# Redesigning a nanobody against a Deinococcus DUF1801 protein

The target is a DUF1801 domain-containing protein from Deinococcus cavernae, and the sequence used here may cover just one domain of it.

Target sequence: MLFTQEEVNQRIQTDYEKLLRILPFEIREALKPVINDSEEVKIRFGRPLKIKHHGKWHKYDLVIRQDHLTDFRSRIDHIRDDNRAGIDGTGHRISRIPSADGKGTDGFNIRIARLYLISD

Starting nanobody (VHH): QVQLVETGGGLVQAGGSLRLSCAASGSTFSTYTMGWFRQAPGKEREFVATITRSGTGTYYADSVKGRFTISRDNGKNMVYLQMHSLKPEDTAIYYCAANVGLISDDPELFHYWGQGTQVTVSS

In silico complex, binder last:
């Protein structure tokens, strides 16, 4: 049975909304207009927020603060011993970047699962 | 959501000067990176200049460096493009554009656009 275009579009939107929902508000609002066409997000303490869009990295005029990292970490249910996490019901992948001393978090990478009208 | 309206276009002789203005309404203006793009007949829309949310970072296309200055007034919700030493090849529709904090020369990454204002530079 084939999905209608409307059903496919709803699934696509829901997956991106699940990712947006766990982002800190300031980052969520920045990514919302571009998330559907972005491949990767870099969130690193003291560095500009970055996205990969059509194979090219772009930086935001937004330097990542500790409160961004704390907020984002609090919304991730489980991080594995290898520093990886997922978002339930999506193909998105989160990697935590530990601090050099191992006692904290320097950042996160997010690989955005691309959703196409053609399966996978 | 932000609405953008450009003004200040017109006819000017080569070597002349012109100042474009862009008034923003709707959303908090200070949260947007602003830019100017232009499109001549039969050509693709091209990057002219962009300015960071605070106004401290400015970036220009090579073709306009030293001649054009982008600025903003967050208290008045305005963006400006001061143009000097105008050339016939500067003739185009000039568009004000915005994105949410992204520093870019790519029109695909600007999500809010004005209607444009015509600049015509005569020889």
């Amino acid at each position: 049975m084939l999905f209608t275009q409307e059903e496919v579009n709803q699934r696509i939107q829901t997956d991106y909304e699940k990712l947006l929902r766990i982002l800190p508000f300031e980052i969520r609002e920045a990514l919302k207009p571009v998330i559907n066409d972005s491949e990767e997000v870099k969130i690193r303490f003291g560095r500009p927020l970055k996205i990969k869009h059509h194979g090219k990295w772009h930086k935001y005029d937004l330097v990542i603060r500790q409160d961004h990292l704390t907020d984002f970490r609090s919304r991730i249910d489980h991080i594995r011993d290898d520093n990886r996490a997922g978002i339930d019901g999506t193909g998105h992948r989160i990697s935590r970047i530990p601090s050099a001393d191992g006692k904290g978090t320097d950042g996160f990478n997010i690989r955005i699962a691309r959703l196409y009208l053609i399966s996978d | 959501q932000v609405q953008l309206v450009e003004t200040g276009g017109g006819l000017v002789q080569a070597g002349g000067s012109l100042r474009l203005s862009c008034a923003a309404s709707g959303s908090t203006f200070s949260t947007y990176t602003m830019g100017w793009f232009r499109q001549a007949p039969g050509k693709e829309r091209e990057f002219v200049a962009t300015i960071t949310r605070s106004g401290t970072g400015t970036y220009y296309a090579d073709s306009v460096k030293g001649r054009f200055t982008i600025s903003r007034d967050n208290g008045k919700n305005m963006v400006y493009l001061q143009m000097h030493s105008l050339k016939p090849e500067d003739t185009a529709i000039y568009y004000c554009a915005a994105n949410v904090g992204l520093i870019s020369d790519d029109p695909e990454l600007f999500h809010y656009w004005g209607q444009g204002t015509q600049v015509t530079v005569s020889s």

The site on the target spans strand residues Ile51, His53, Lys56, His58 and Lys59, loop residues Pro33, Val34, His54, Tyr60, Asp61 and Leu62, and helical Glu29 and Ala30. The starting binder reaches it with two loops, CDR2 and CDR3. Numbering runs sequentially along each chain and follows no antibody scheme.

All structures and binding effects here are computed, not measured. Each step makes substitutions in the best design so far, called the template, and is compared with it.

## Step 1: V100R+F110W

What happens when CDR3 takes two larger side chains, arginine at 100 and tryptophan at 110?

Result: The pair ranks better and becomes the template. The binder's Val100 rests on target Ala30, whereas the longer Arg100 lies against Pro33. Binder Ser104 also gains a hydrogen bond to target His58. Neither aromatic residue at 110 holds a steady contact, but the substitutions arrive together, so neither can claim the credit.

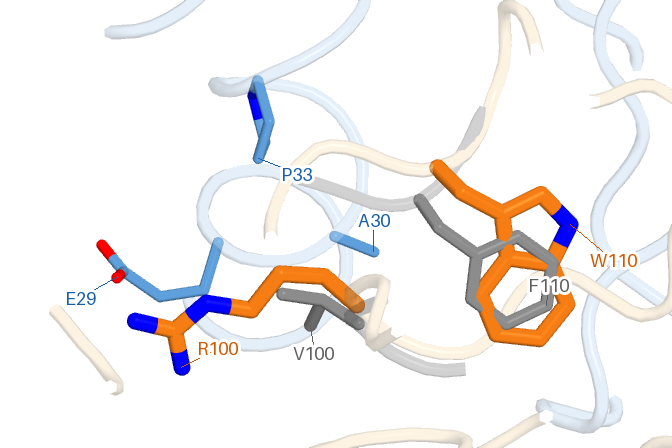
V100R+F110W, with old side chains in gray, new ones in orange, and target Glu29, Ala30 and Pro33 in blue. The close-ups each come from a single predicted structure, whose polar contacts are dashed; the text follows the consensus of the predictions, so the two can differ.

## Step 2: S104T

Does adding a methyl group to the binder's Ser104 matter?

Result: Predicted binding is stronger, and S104T is carried forward. Threonine keeps the hydrogen bond to target His58 and also packs against that residue. The closer fit plausibly outweighs the loss of a hydrogen bond between binder Arg53 and the backbone of target Asp61.

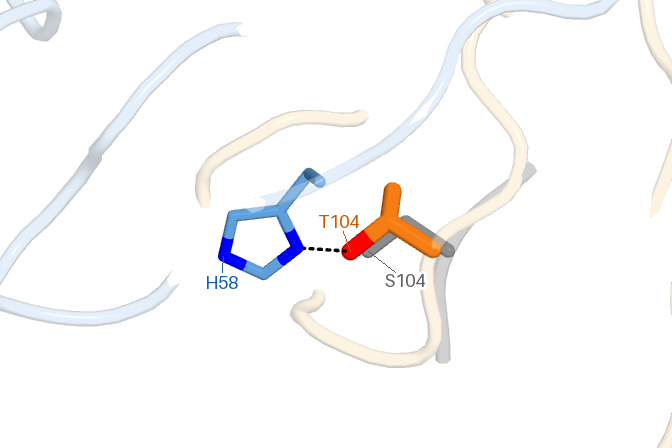
S104T beside target His58.

## Step 3: T33V+D106S+H111Q

How does valine in CDR1 fare alongside serine and glutamine in CDR3?

Result: The trio outperforms the template in silico and replaces it. Binder His111 touches target Pro33 and Val34, while Gln111 keeps only Pro33. Positions 33 and 106 merely graze the target before and after. Binder Arg53 regains its hydrogen bond to the Asp61 backbone, which may contribute, though no single substitution can be credited.

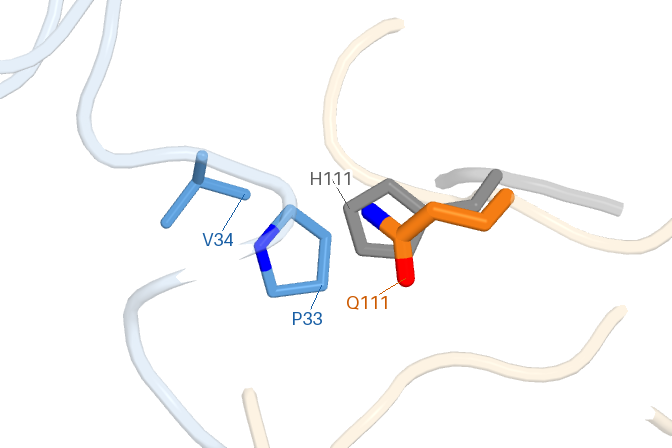
H111Q with target Pro33 and Val34.

## Step 4: T56S+P107S+E108G

What follows from serines at binder positions 56 and 107, plus glycine at 108?

Result: This variant ranks far worse, so the template stays. Binder Glu108 leans on target His53, a contact that glycine loses. Positions 56 and 107 have no lasting contact in either form. Removing a proline and adding a glycine next door could also loosen CDR3.

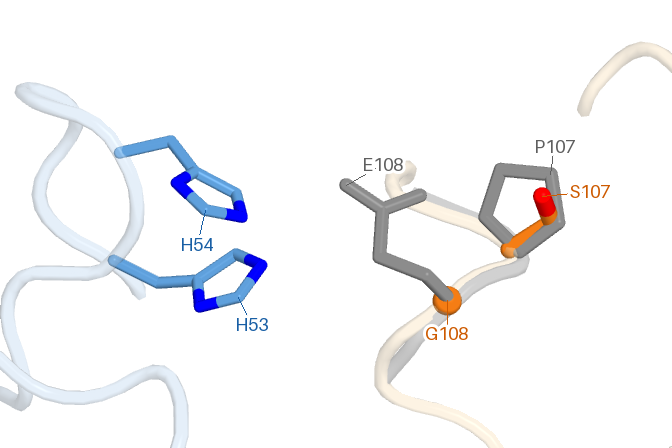
P107S+E108G near target His53 and His54.

## Step 5: T56S

What does T56S do alone?

Result: Predicted binding is about the same, and the template is kept. Neither threonine nor serine at this CDR2 position engages the target steadily, which points to the CDR3 substitutions as the likelier trouble in step 4.

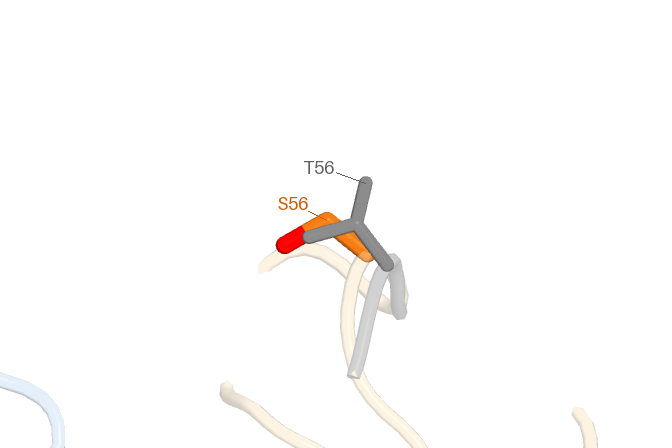
T56S, with no target residue close enough to draw.

## Step 6: L102A+S106D+E108D

What if the binder's Leu102 shrinks to alanine while 106 and 108 become aspartate?

Result: The variant ranks about level with the template and is not adopted. Leu102 sits against target Ile51, His58 and Tyr60, but alanine reaches only Tyr60. Asp108 just brushes His53 and His54, Asp106 stays peripheral, and binder Asp105 loses its salt bridge to target Lys56. Binder Val33 gains packing on Asp61, yet the contacts do not really explain why the losses cost so little.

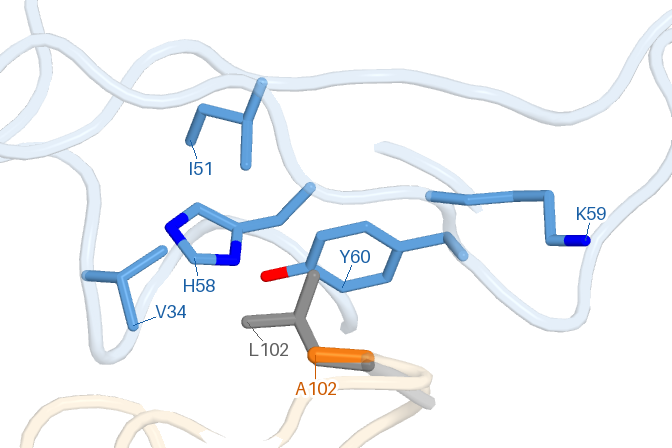
L102A among target Val34, Ile51, His58, Lys59 and Tyr60.

## Step 7: T52N+L102I+E108L

How do asparagine at 52, isoleucine at 102 and leucine at 108 suit the site?

Result: Together they are predicted to diminish binding sharply, and they are dropped. Binder Asn52 meets target Asp61 much as threonine does. Ile102, which branches closer to the backbone than leucine, trades target Ile51 for Val34, and Leu108 loses the His53 contact. Either CDR3 change could be responsible.

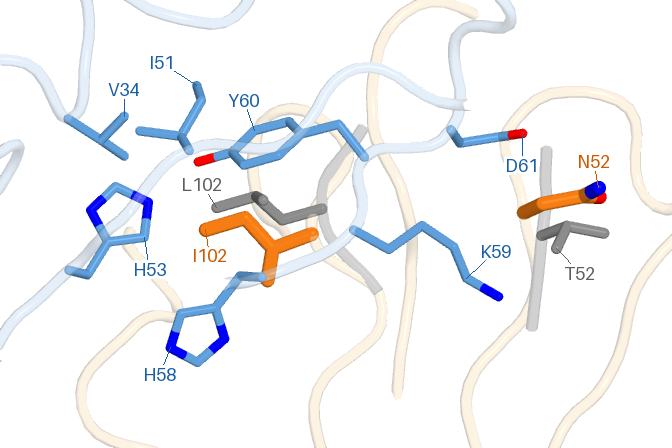
T52N+L102I with target residues including Val34, Ile51, Tyr60 and Asp61.

## Step 8: T104H

What does histidine do in place of the binder's Thr104?

Result: Predicted binding is far weaker, so threonine stays. Thr104 hydrogen-bonds to target His58 and nestles against it, while the histidine variant cannot be placed on the target with confidence. Since serine and threonine both fit, an imidazole ring is probably too bulky here.

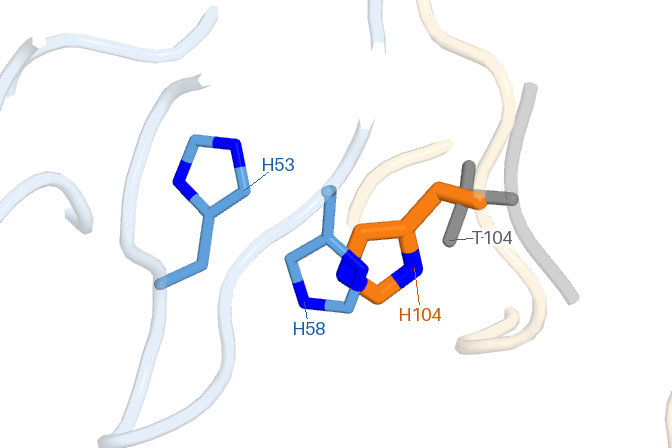
T104H with target His53 and His58.

## Step 9: P107S

Does replacing the binder's Pro107 with serine matter on its own?

Result: The ranking hardly moves, and the template is unchanged. Neither residue makes a stable target contact. With T56S and P107S each neutral alone, E108G becomes the main suspect in step 4, although a combined effect remains possible.

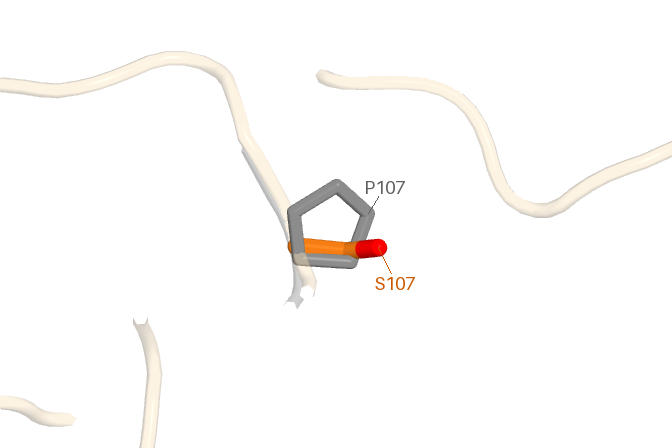
P107S, with no target residue near enough to show.

## Step 10: R53V+G101V+S106Q

What comes of valines at binder positions 53 and 101, with glutamine at 106?

Result: The combination underperforms badly in silico and is set aside. Val53 keeps a backbone hydrogen bond to target Asp61 but loses arginine's salt bridge, packing and further hydrogen bond. Val101 retains its backbone bond and adds packing on Tyr60 and Asp61, and Gln106 settles on His58, while binder Arg100 leaves Pro33. The lost charge pair is a plausible cause, as is a shift in CDR3 to accommodate Val101.

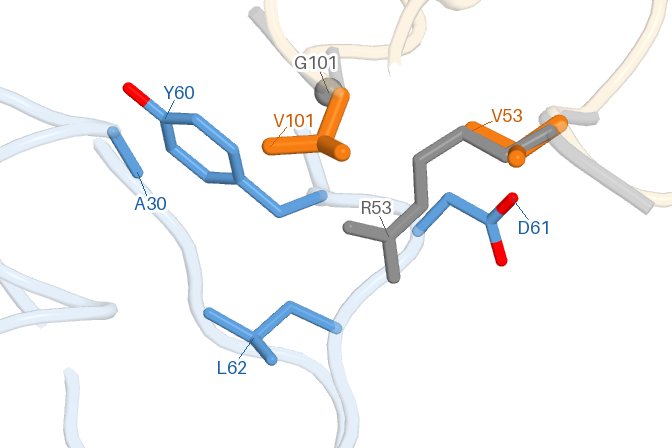
R53V+G101V with target Ala30, Tyr60, Asp61 and Leu62.

## Step 11: T58A

What is the effect of trimming the binder's Thr58 to alanine?

Result: It is expected neither to help nor to hurt much, and it is not kept. This CDR2 position has no steady hold on the target with either side chain.

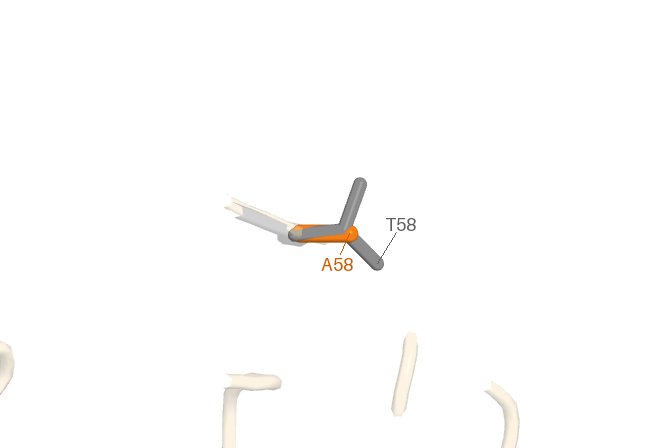
T58A, with no target residue within drawing range.

## Step 12: Y59R+L102N+E108L

How does the binder respond to arginine at 59, asparagine at 102 and leucine at 108?

Result: It ranks far worse, and the template stands. No reliable pose emerges, so the new contacts are unknown. In the template, Tyr59 has no steady contact, Glu108 meets target His53, and Leu102 lies on Ile51, His58 and Tyr60. A polar amide may suit that largely nonpolar patch poorly, but E108L also appears in the much lower-ranked variant of step 7.

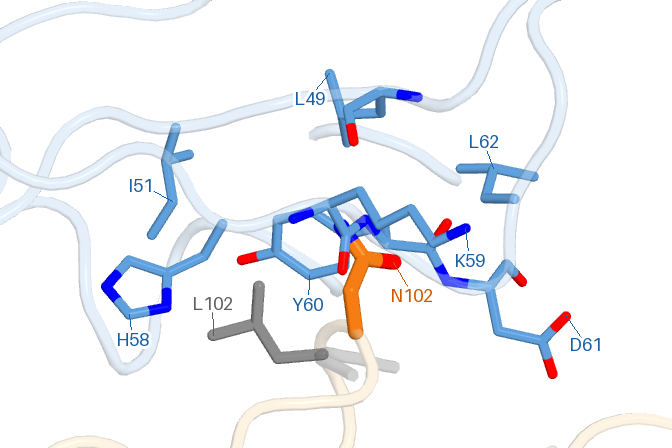
L102N laid onto the template's pose, with target residues including Ile51, His58 and Tyr60.

## Step 13: Y59P

What happens with proline in place of the binder's Tyr59?

Result: Predicted binding is essentially unchanged, so tyrosine remains. Neither residue contacts the target consistently. Binder Val33 picks up packing on target Asp61 with no evident benefit.

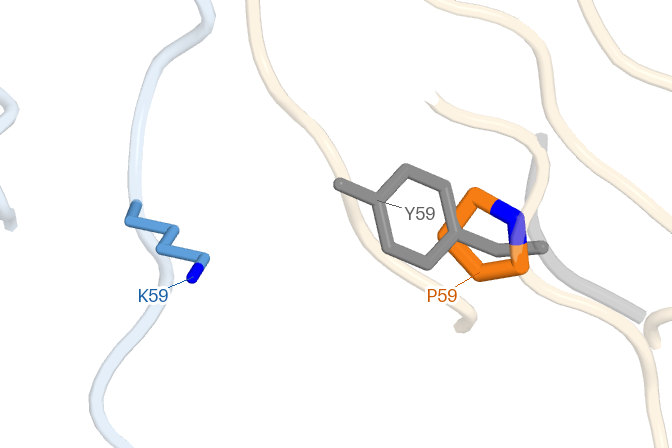
The binder's Y59P near target Lys59.

## Step 14: L102V+E108A+W110Y

Where do three smaller CDR3 side chains leave the design?

Result: The variant ranks worse and is not carried forward. Binder Val102 keeps target His58 and Tyr60 but misses Ile51, and Ala108 only skims His53. Tyr110, like tryptophan, has no firm contact. Thinner packing may contribute, though step 6 tolerates similar losses, so it cannot be the whole explanation.

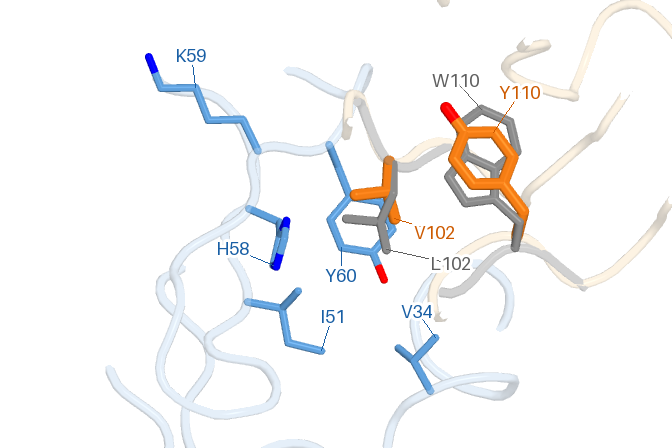
L102V+W110Y with target Val34, Ile51, His58, Lys59 and Tyr60.

## Step 15: G101Y+L102I

What about tyrosine and isoleucine side by side in CDR3?

Result: The pair is expected to hurt binding greatly, and the template holds. Binder Tyr101 keeps the backbone bond to target Asp61 and adds contacts with Ala30 and Tyr60, and binder Ile103 gains packing on Lys59. However, Ile102 exchanges Ile51 and His58 for Val34, and Arg100 loses Pro33. As in step 10, a side chain at 101 may displace its neighbors.

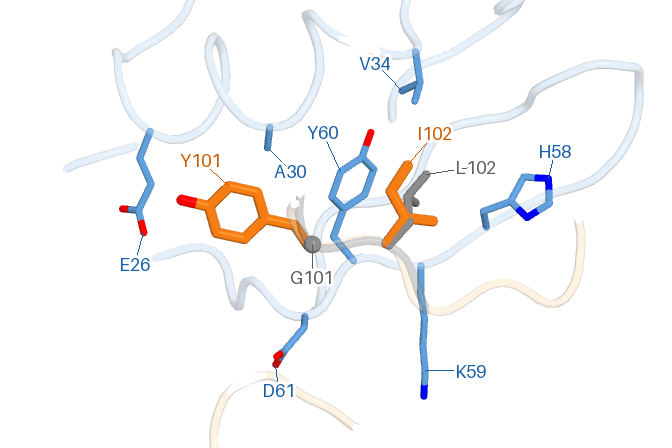
G101Y+L102I with target residues including Ala30, Val34, Tyr60 and Asp61.

## Step 16: R53Q+R100T+I103D

What if the binder gives up two arginines and takes an aspartate at 103?

Result: Predicted binding is much weaker, and the substitutions are discarded. The variant has no trustworthy pose. In the template, Arg53 pairs with target Asp61, Arg100 rests on Pro33, and Ile103 packs against Asp61 while bonding to the Lys59 backbone. Removing positive charge and adding a carboxylate near Asp61 could cause repulsion, but the three effects cannot be separated.

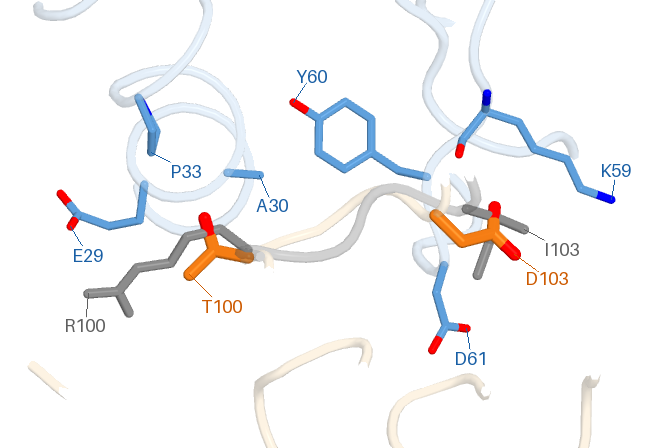
R100T+I103D laid onto the template's pose, with target residues including Pro33, Lys59 and Asp61.

## The resulting design: T33V+V100R+S104T+D106S+F110W+H111Q

The best design overall is the template from step 3. It ranks far better than the starting nanobody, and its interface is predicted with confidence.

Final sequence: QVQLVETGGGLVQAGGSLRLSCAASGSTFSTYVMGWFRQAPGKEREFVATITRSGTGTYYADSVKGRFTISRDNGKNMVYLQMHSLKPEDTAIYYCAANRGLITDSPELWQYWGQGTQVTVSS

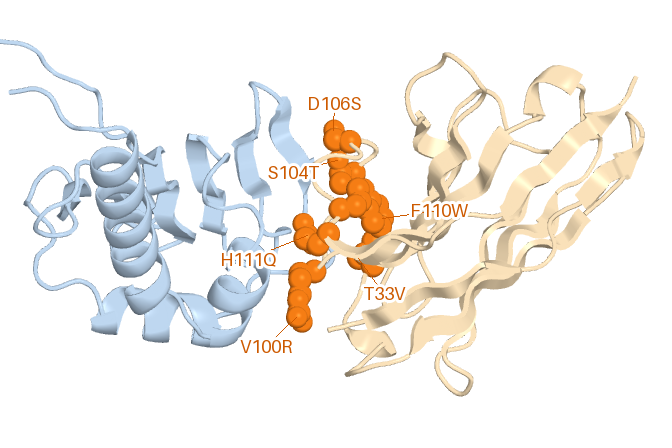
The whole complex, with the target in pale blue, the binder in pale orange, and side chains that differ from the start as orange spheres.

## What this target wants from a binder

The predictions favor a CDR3 whose backbone pairs with the target's, Gly101 with Asp61 and Ile103 with Lys59, while Thr52 and a positively charged Arg53 engage Asp61 from CDR2. The clearest side-chain preference is at binder position 104, where a small hydroxyl-bearing residue suits target His58. Threonine outranks serine, and bulky histidine is best avoided.

Around this core, the favored binder sets Arg100 and Gln111 on target Pro33, pairs Asp105 with Lys56, and rests Glu108 on His53. Nonpolar Leu102 covers Ile51, His58 and Tyr60, and Leu109 covers Val34, His53 and His58. Binder positions 56, 58, 59 and 107 each tolerate the single substitution tested there, without gain.

The remaining cautions come from combined substitutions and are less certain. Alanine at 102 and aspartate at 108 are tolerated together, whereas every variant with isoleucine, valine or asparagine at 102, or without an acid at 108, ranks lower. The predictions also favor keeping glycine at 101, retaining arginine at 53, and steering negative charge away from target Asp61.